Interviewer: Which surface of the target does this antibody cover? The target is a DUF3820 family protein from Bacteroidota, and the binder is an Fv.

Target sequence: MHDAPGNKTAMINAPSLPDPSLLQQLVEMKMPFGKYKGTLICDLPTFYLEYFARKGFPAGKMGMLLSTMHEIRQNGLDNLLRPLRKRN

Starting design: VH: EVQLVESGGGLVQPGGSLRLSCAASGFTLSSYIMSWVRQAPGKGLEWVSVILANGVTFYADSVKGRFTISRHNSKNTLYLQMNSLRAEDTAVYYCARILSKDEVWGQGTTVTVSS VL: DIVMTQSPSFLSASVGDRVTITCRASQGSSDLFAWYQQKPGKAPKLLIYAASKLASGVPSRFSGSGSGTEFTLTISSLQPEDFATYYCQQLDYSFKWTFGQGTKLEIK

Backbone model:
Amino acid sequence: MHDAPGNKTAMINAPSLPDPSLLQQLVEMKMPFGKYKGTLICDLPTFYLEYFARKGFPAGKMGMLLSTMHEIRQNGLDNLLRPLRKRN
Amino acid sequence: EVQLVESGGGLVQPGGSLRLSCAASGFTLSSYIMSWVRQAPGKGLEWVSVILANGVTFYADSVKGRFTISRHNSKNTLYLQMNSLRAEDTAVYYCARILSKDEVWGQGTTVTVSS
Amino acid sequence: DIVMTQSPSFLSASVGDRVTITCRASQGSSDLFAWYQQKPGKAPKLLIYAASKLASGVPSRFSGSGSGTEFTLTISSLQPEDFATYYCQQLDYSFKWTFGQGTKLEIK
């Protein structure tokens, strides 16, 4: 059995991981699996994000992105993403 | 009853360190967006830091690299580790549950940075 | 950096008056805009969020409006308990909160 996930650079809540590009990743990265594969994370429907909130978010970076997007949606913060969105 | 109580403030010399604590009761702290906001004597409000429910953090430019927001979920407690303190960090520090129509604020704890 | 400038910095008014406080952002804003009331020795209290939505338990005489770079807080009929300092606040596109410098409202 190796170290737990997030052992080094993948740890959630690590104080040395300020990432102003986190919001940028929400508008650039696409869902890599599931019903909405290929859809931008920021475009995922609310019910799908809520499904992950009930079931559990994946470990690692994808889980961080999905749970961040869920928080943005739940708190009405979608406007934070508007200037970061690209027309493509 | 939903409540936030700050502690850990005090007098410290420039270059020193302090850790502030914010004990939450009546709700699960890690389920909410939590923030530190400060107010220098006779001055306005200044945001310091925020931690999202998923643990992602953001900082004001004035404290980035010197302050660290964190929490201990089983203690239901939010922390602010303040290093390399400067005179301009002198303020009342509030913790708050924000971005809801039912915001909750603590009473504040006073930090004085003085030679 | 975005600077939030409130106008006026100080206001004296009578019970029953209509009072308007304006907040102007130095650059474009997210419309994630709030107004807070703070009385001496107390923590701030949220009045308005998302530019125009009333927070829980806030009297309907308080209202907010605006978009872009200019936002207003209006008290339609000033009451004695409304003397306080008022702050506008914006959540900007870098996930940073910025407060205005405050407006102290005194009752004549």

Designer: It covers a mostly helical face, where the target's nonpolar L22, L23, M64, L77, L80 and P83 lie alongside its polar S67, T68 and E71. Binder residues are labelled heavy or light, and numbering is sequential along each chain. Every structure and binding effect here is computed, not measured.

Interviewer: What does W to F at light position 97 do?

Designer: Light W97, in CDR-L3, has no stable contact with the target. The substitution brings a large predicted gain, so this variant becomes the parent, the design that further changes build on. The phenylalanine makes no stable contact either, although heavy L52 now rests against target E71. The benefit may be indirect, and the contacts do not explain its size.

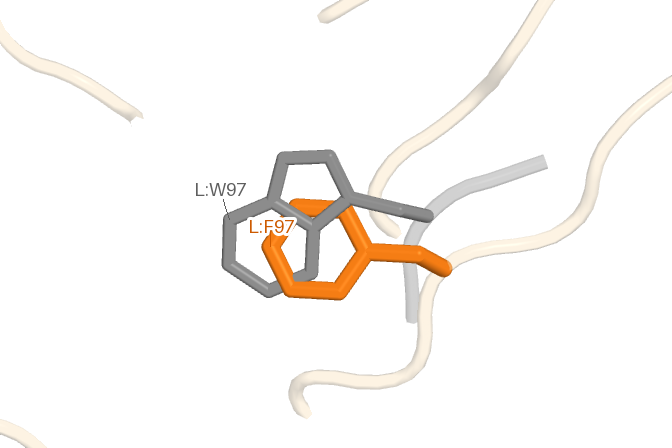
W to F at light position 97 appears with the old side chain gray and the new one orange; target residues, blue elsewhere, are too distant to be drawn. Here and below, any dashes link polar atoms that lie close in one sampled model; only those that persist from model to model count as bonds in the text.

Interviewer: And T to I at heavy position 57?

Designer: Heavy T57, in CDR-H2, has no lasting target contact. Predicted binding is essentially unchanged, and the parent stays. The binder shifts on the target, but isoleucine finds no partner either.

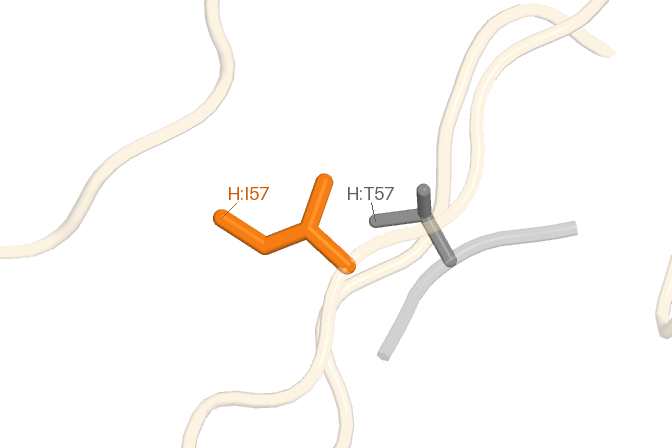
T to I at heavy position 57 is shown, with no target residue near enough to draw.

Interviewer: What about Y to S at light position 93?

Designer: In the parent, this CDR-L3 tyrosine lies against target L84. The result is a predicted gain, and the serine is carried forward. It still touches L84, while heavy L52 loses its packing against target E71. Apparently this spot has no need for a bulky ring.

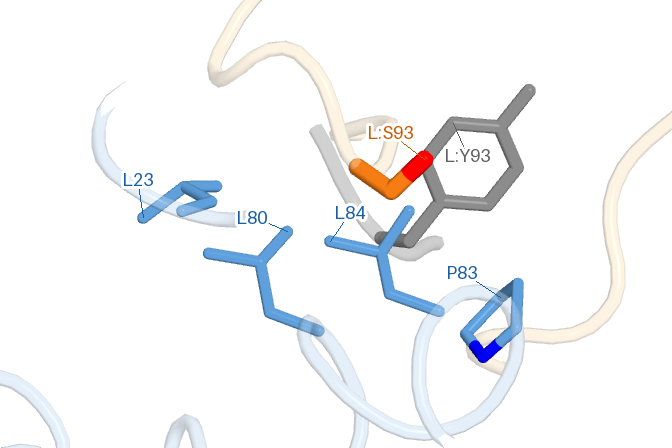
Y to S at light position 93 is shown with target L23, L80, P83 and L84.

Interviewer: How does L to F at heavy position 99 fare?

Designer: Heavy L99, in CDR-H3, sits against target L77. The prediction hardly moves, so the parent stands. Phenylalanine keeps that contact and also reaches target N75, which suggests that the extra reach alone is worth little.

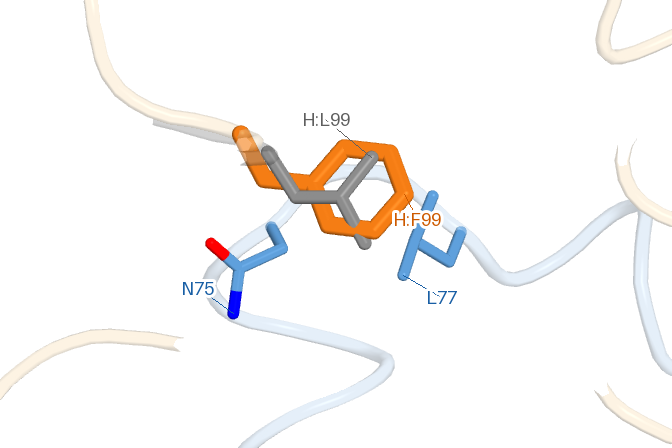
L to F at heavy position 99 is drawn beside target N75 and L77.

Interviewer: Suppose N to S at heavy position 54 comes with L to H at light position 32?

Designer: Heavy N54, in CDR-H2, hydrogen-bonds to target S67 and T68 and has a backbone hydrogen bond with E71. Light L32, in CDR-L1, leans on target L77 and L80. The pair causes a large predicted loss and is dropped. Serine keeps the bonds to T68 and E71 but merely touches S67. Histidine retains both leucine contacts and hydrogen-bonds to target N79, yet the binder moves and light D31 loses a salt bridge to target R82. The missing bonds, or a polar ring against leucines, could be responsible, but the two substitutions cannot be separated.

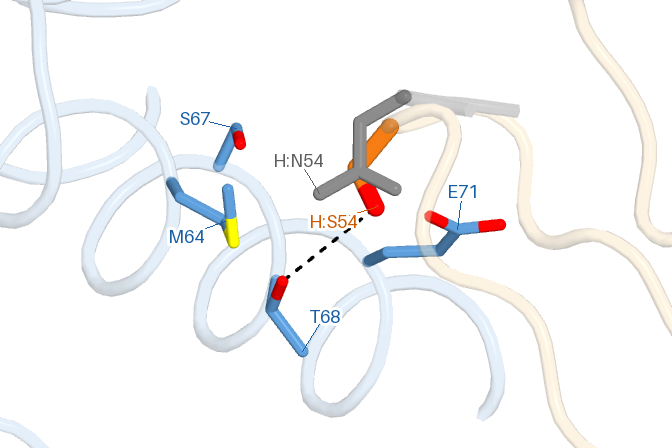
N to S at heavy position 54 is shown with target M64, S67, T68 and E71.

Interviewer: What follows from L to I at heavy position 52?

Designer: This CDR-H2 leucine only grazes target T68 and E71. There is a large predicted loss, and leucine stays. The variant cannot be placed reliably on the target, so its contacts are unknown. Isoleucine branches closer to the backbone, which might disturb the loop carrying heavy N54.

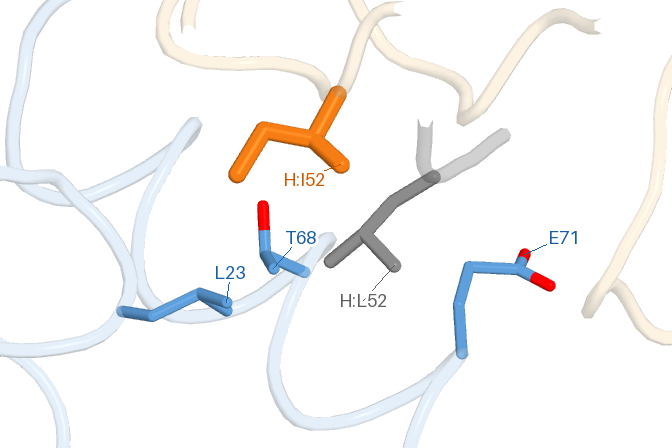
L to I at heavy position 52 appears with target L23, T68 and E71.

Interviewer: And N to V at heavy position 54?

Designer: The asparagine, again, hydrogen-bonds to target S67, T68 and E71. Replacing it gives a predicted loss, so the parent is retained. In a shifted pose, valine touches S67 and E71 and preserves the backbone bond to E71. Its side chain cannot hydrogen-bond to the S67 and T68 hydroxyls, which probably accounts for the cost.

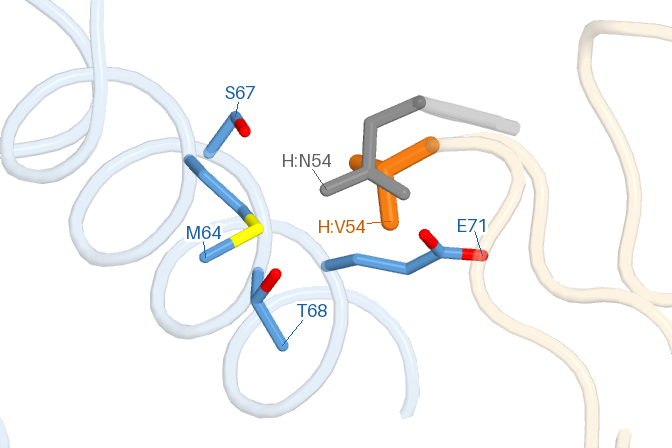
N to V at heavy position 54 is drawn among target M64, S67, T68 and E71.

Interviewer: What happens with S to I at light position 29 plus L to Y at light position 91?

Designer: Light S29, in CDR-L1, brushes target R82 and P83, while light L91, in CDR-L3, contacts target L80. A large predicted loss rules this variant out. Isoleucine only skims R82, and tyrosine meets target L77 instead of L80. As the binder repositions, heavy F58 reaches target L23 and light L32 reaches target N79. The R82 salt bridge passes from light D31 to light D92, and light S93 leaves target L84. The bulkier tyrosine may push the interface out of register, though neither substitution is tested alone.

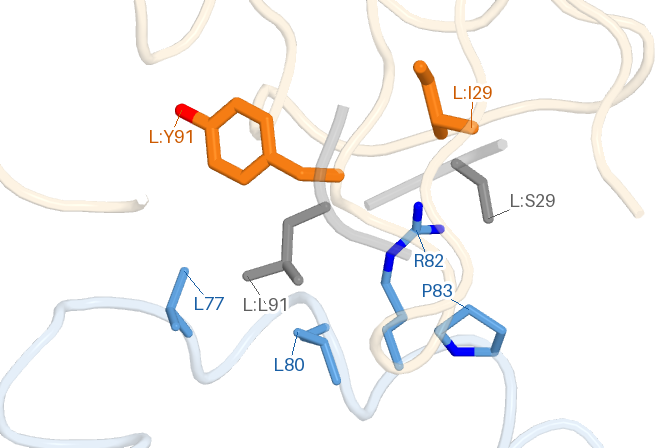
L to Y at light position 91 and S to I at light position 29 are shown with target L77, L80, R82 and P83.

Interviewer: How about S to M at light position 93?

Designer: The serine touches target L84. Methionine produces a predicted loss and is not kept, even though it contacts both target P83 and L84. Since serine also outperforms tyrosine, a small side chain seems to fit best here.

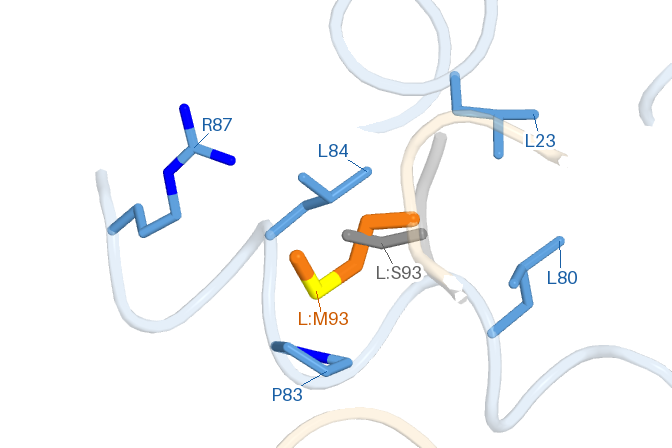
S to M at light position 93 appears with target L23, L80, P83, L84 and R87.

Interviewer: What if I to V at heavy position 51 accompanies L to F at heavy position 99?

Designer: Heavy I51, in CDR-H2, has no consistent target contact, and heavy L99 touches target L77. The variant is predicted to be about level with the parent, which stays. Valine remains out of contact, phenylalanine again adds target N75, and heavy N54 now also packs against target E71. These additions seem to contribute little.

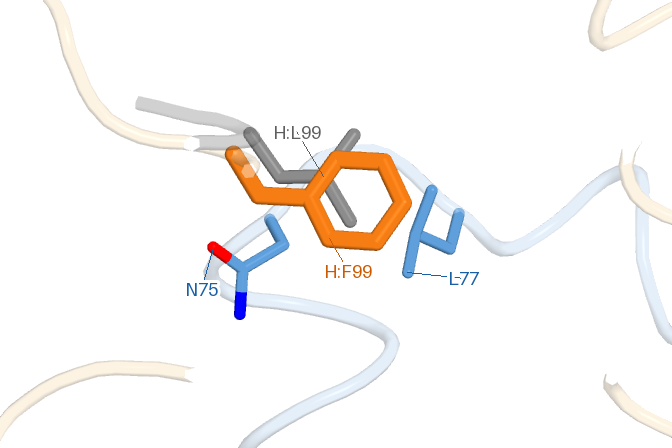
L to F at heavy position 99 is shown near target N75 and L77.

Interviewer: And L to V at heavy position 99 with S to T at light position 30?

Designer: Heavy L99 rests on target L77, and light S30, in CDR-L1, lightly brushes target N79, L80 and P83. Together they yield a predicted gain, and both enter the parent. The pose adjusts, with valine touching target N75 and L77. Threonine settles against N79, L80 and P83 and forms a backbone hydrogen bond with N79. Light L32 also gains target N79, and light L91 gains target L77. Threonine's extra methyl group and the shorter valine may let the light chain sit more snugly, but the credit belongs to the pair.

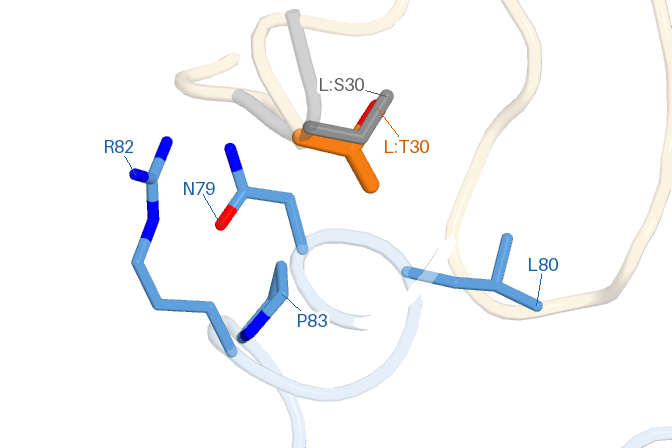
S to T at light position 30 is drawn with target N79, L80, R82 and P83.

Interviewer: What does Y to I at heavy position 59 do?

Designer: This CDR-H2 tyrosine has no persistent target contact. Neither a gain nor a loss is predicted, and the parent keeps tyrosine. The binder shifts, but isoleucine is also out of contact, which probably explains the indifference.

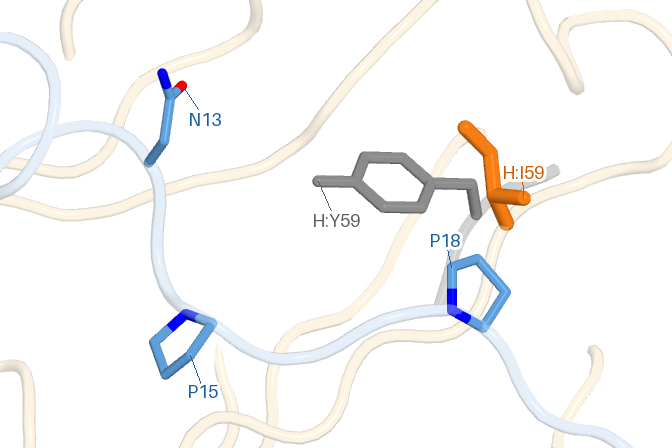
Y to I at heavy position 59 appears with target N13, P15 and P18.

Interviewer: What about L to I at heavy position 52 together with F to N at light position 95?

Designer: Heavy L52 grazes target T68 and E71, and light F95, in CDR-L3, nestles against target L23, L77 and L80. The predicted loss is large, and both are discarded. No reliable binding arrangement emerges. Asparagine should suit a leucine patch poorly, but the heavy substitution already causes a large predicted loss alone, so the light one's share is unknown.

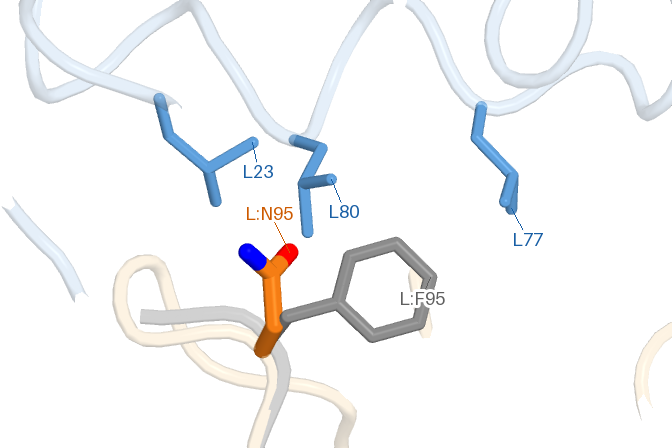
F to N at light position 95 is overlaid on the parent's pose, with target L23, L77 and L80.

Interviewer: How do S to T at light position 29 and D to N at light position 31 fare?

Designer: Both CDR-L1 residues engage target R82 in this parent, light S29 through a backbone hydrogen bond and light D31 through a salt bridge. Predicted binding holds about steady, and the parent is unchanged. Threonine just brushes target P83, asparagine has no stable contact, and light T30 loses its backbone bond to target N79. These polar links may add little because water competes for them.

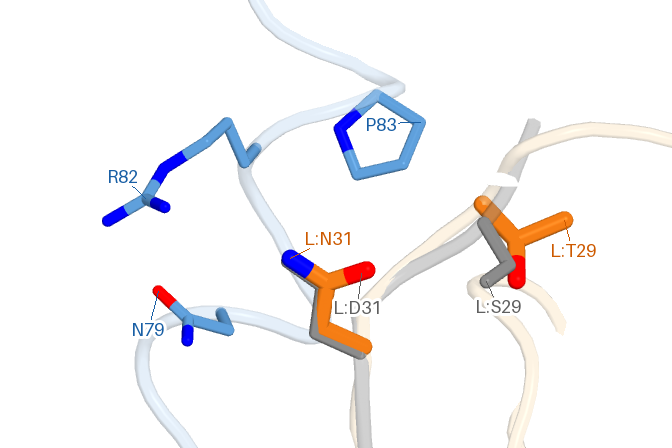
S to T at light position 29 and D to N at light position 31 are shown with target N79, R82 and P83.

Interviewer: And V to Y at heavy position 56 with F to W at light position 95?

Designer: Heavy V56, in CDR-H2, lies against target P18, L22 and M64, and light F95 against target L23, L77 and L80. This variant shows a large predicted loss and is set aside. Tyrosine loses P18, while tryptophan keeps the same leucines. The binder moves, heavy I33 meets target E71, and light S93 trades contact with target P83 for a hydrogen bond to the target's L80 backbone. Either larger side chain, or both, may crowd the interface.

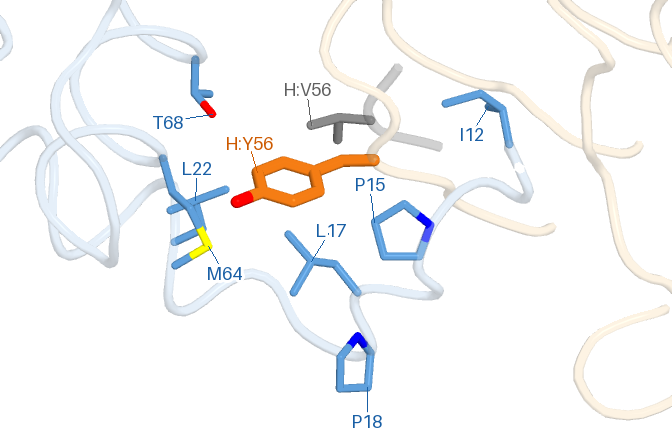
V to Y at heavy position 56 is drawn with nearby target residues, including P18, L22 and M64.

Interviewer: Which design comes out best overall?

Designer: It combines W to F at light position 97, Y to S at light position 93, S to T at light position 30 and L to V at heavy position 99. Its modelled interface is confident, with a large predicted gain over the start.

Final design: VH: EVQLVESGGGLVQPGGSLRLSCAASGFTLSSYIMSWVRQAPGKGLEWVSVILANGVTFYADSVKGRFTISRHNSKNTLYLQMNSLRAEDTAVYYCARIVSKDEVWGQGTTVTVSS VL: DIVMTQSPSFLSASVGDRVTITCRASQGSTDLFAWYQQKPGKAPKLLIYAASKLASGVPSRFSGSGSGTEFTLTISSLQPEDFATYYCQQLDSSFKFTFGQGTKLEIK

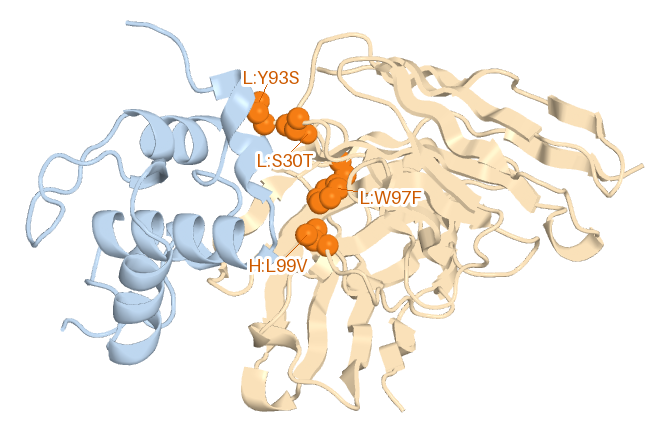
The final complex shows the target in pale blue and the binder in pale orange, with side chains that differ from the start as orange spheres.

Interviewer: What does this target want from a binder?

Designer: The predictions favor nonpolar cover for its leucines: light F95, L91 and L32 over target L77 and L80, with light F95 also reaching target L23, and compact heavy V56 against target P18, L22 and M64. For target S67, T68 and E71, they favor a hydrogen-bonding asparagine at heavy position 54, with leucine rather than isoleucine at heavy position 52.

They also prefer a small serine at light position 93, phenylalanine over tryptophan at light position 97, and light T30 paired with heavy V99. The salt bridge to target R82 appears dispensable. Bulkier or more polar replacements over the nonpolar patches look best avoided, although that evidence comes from paired substitutions, and added contacts alone do not ensure a predicted gain.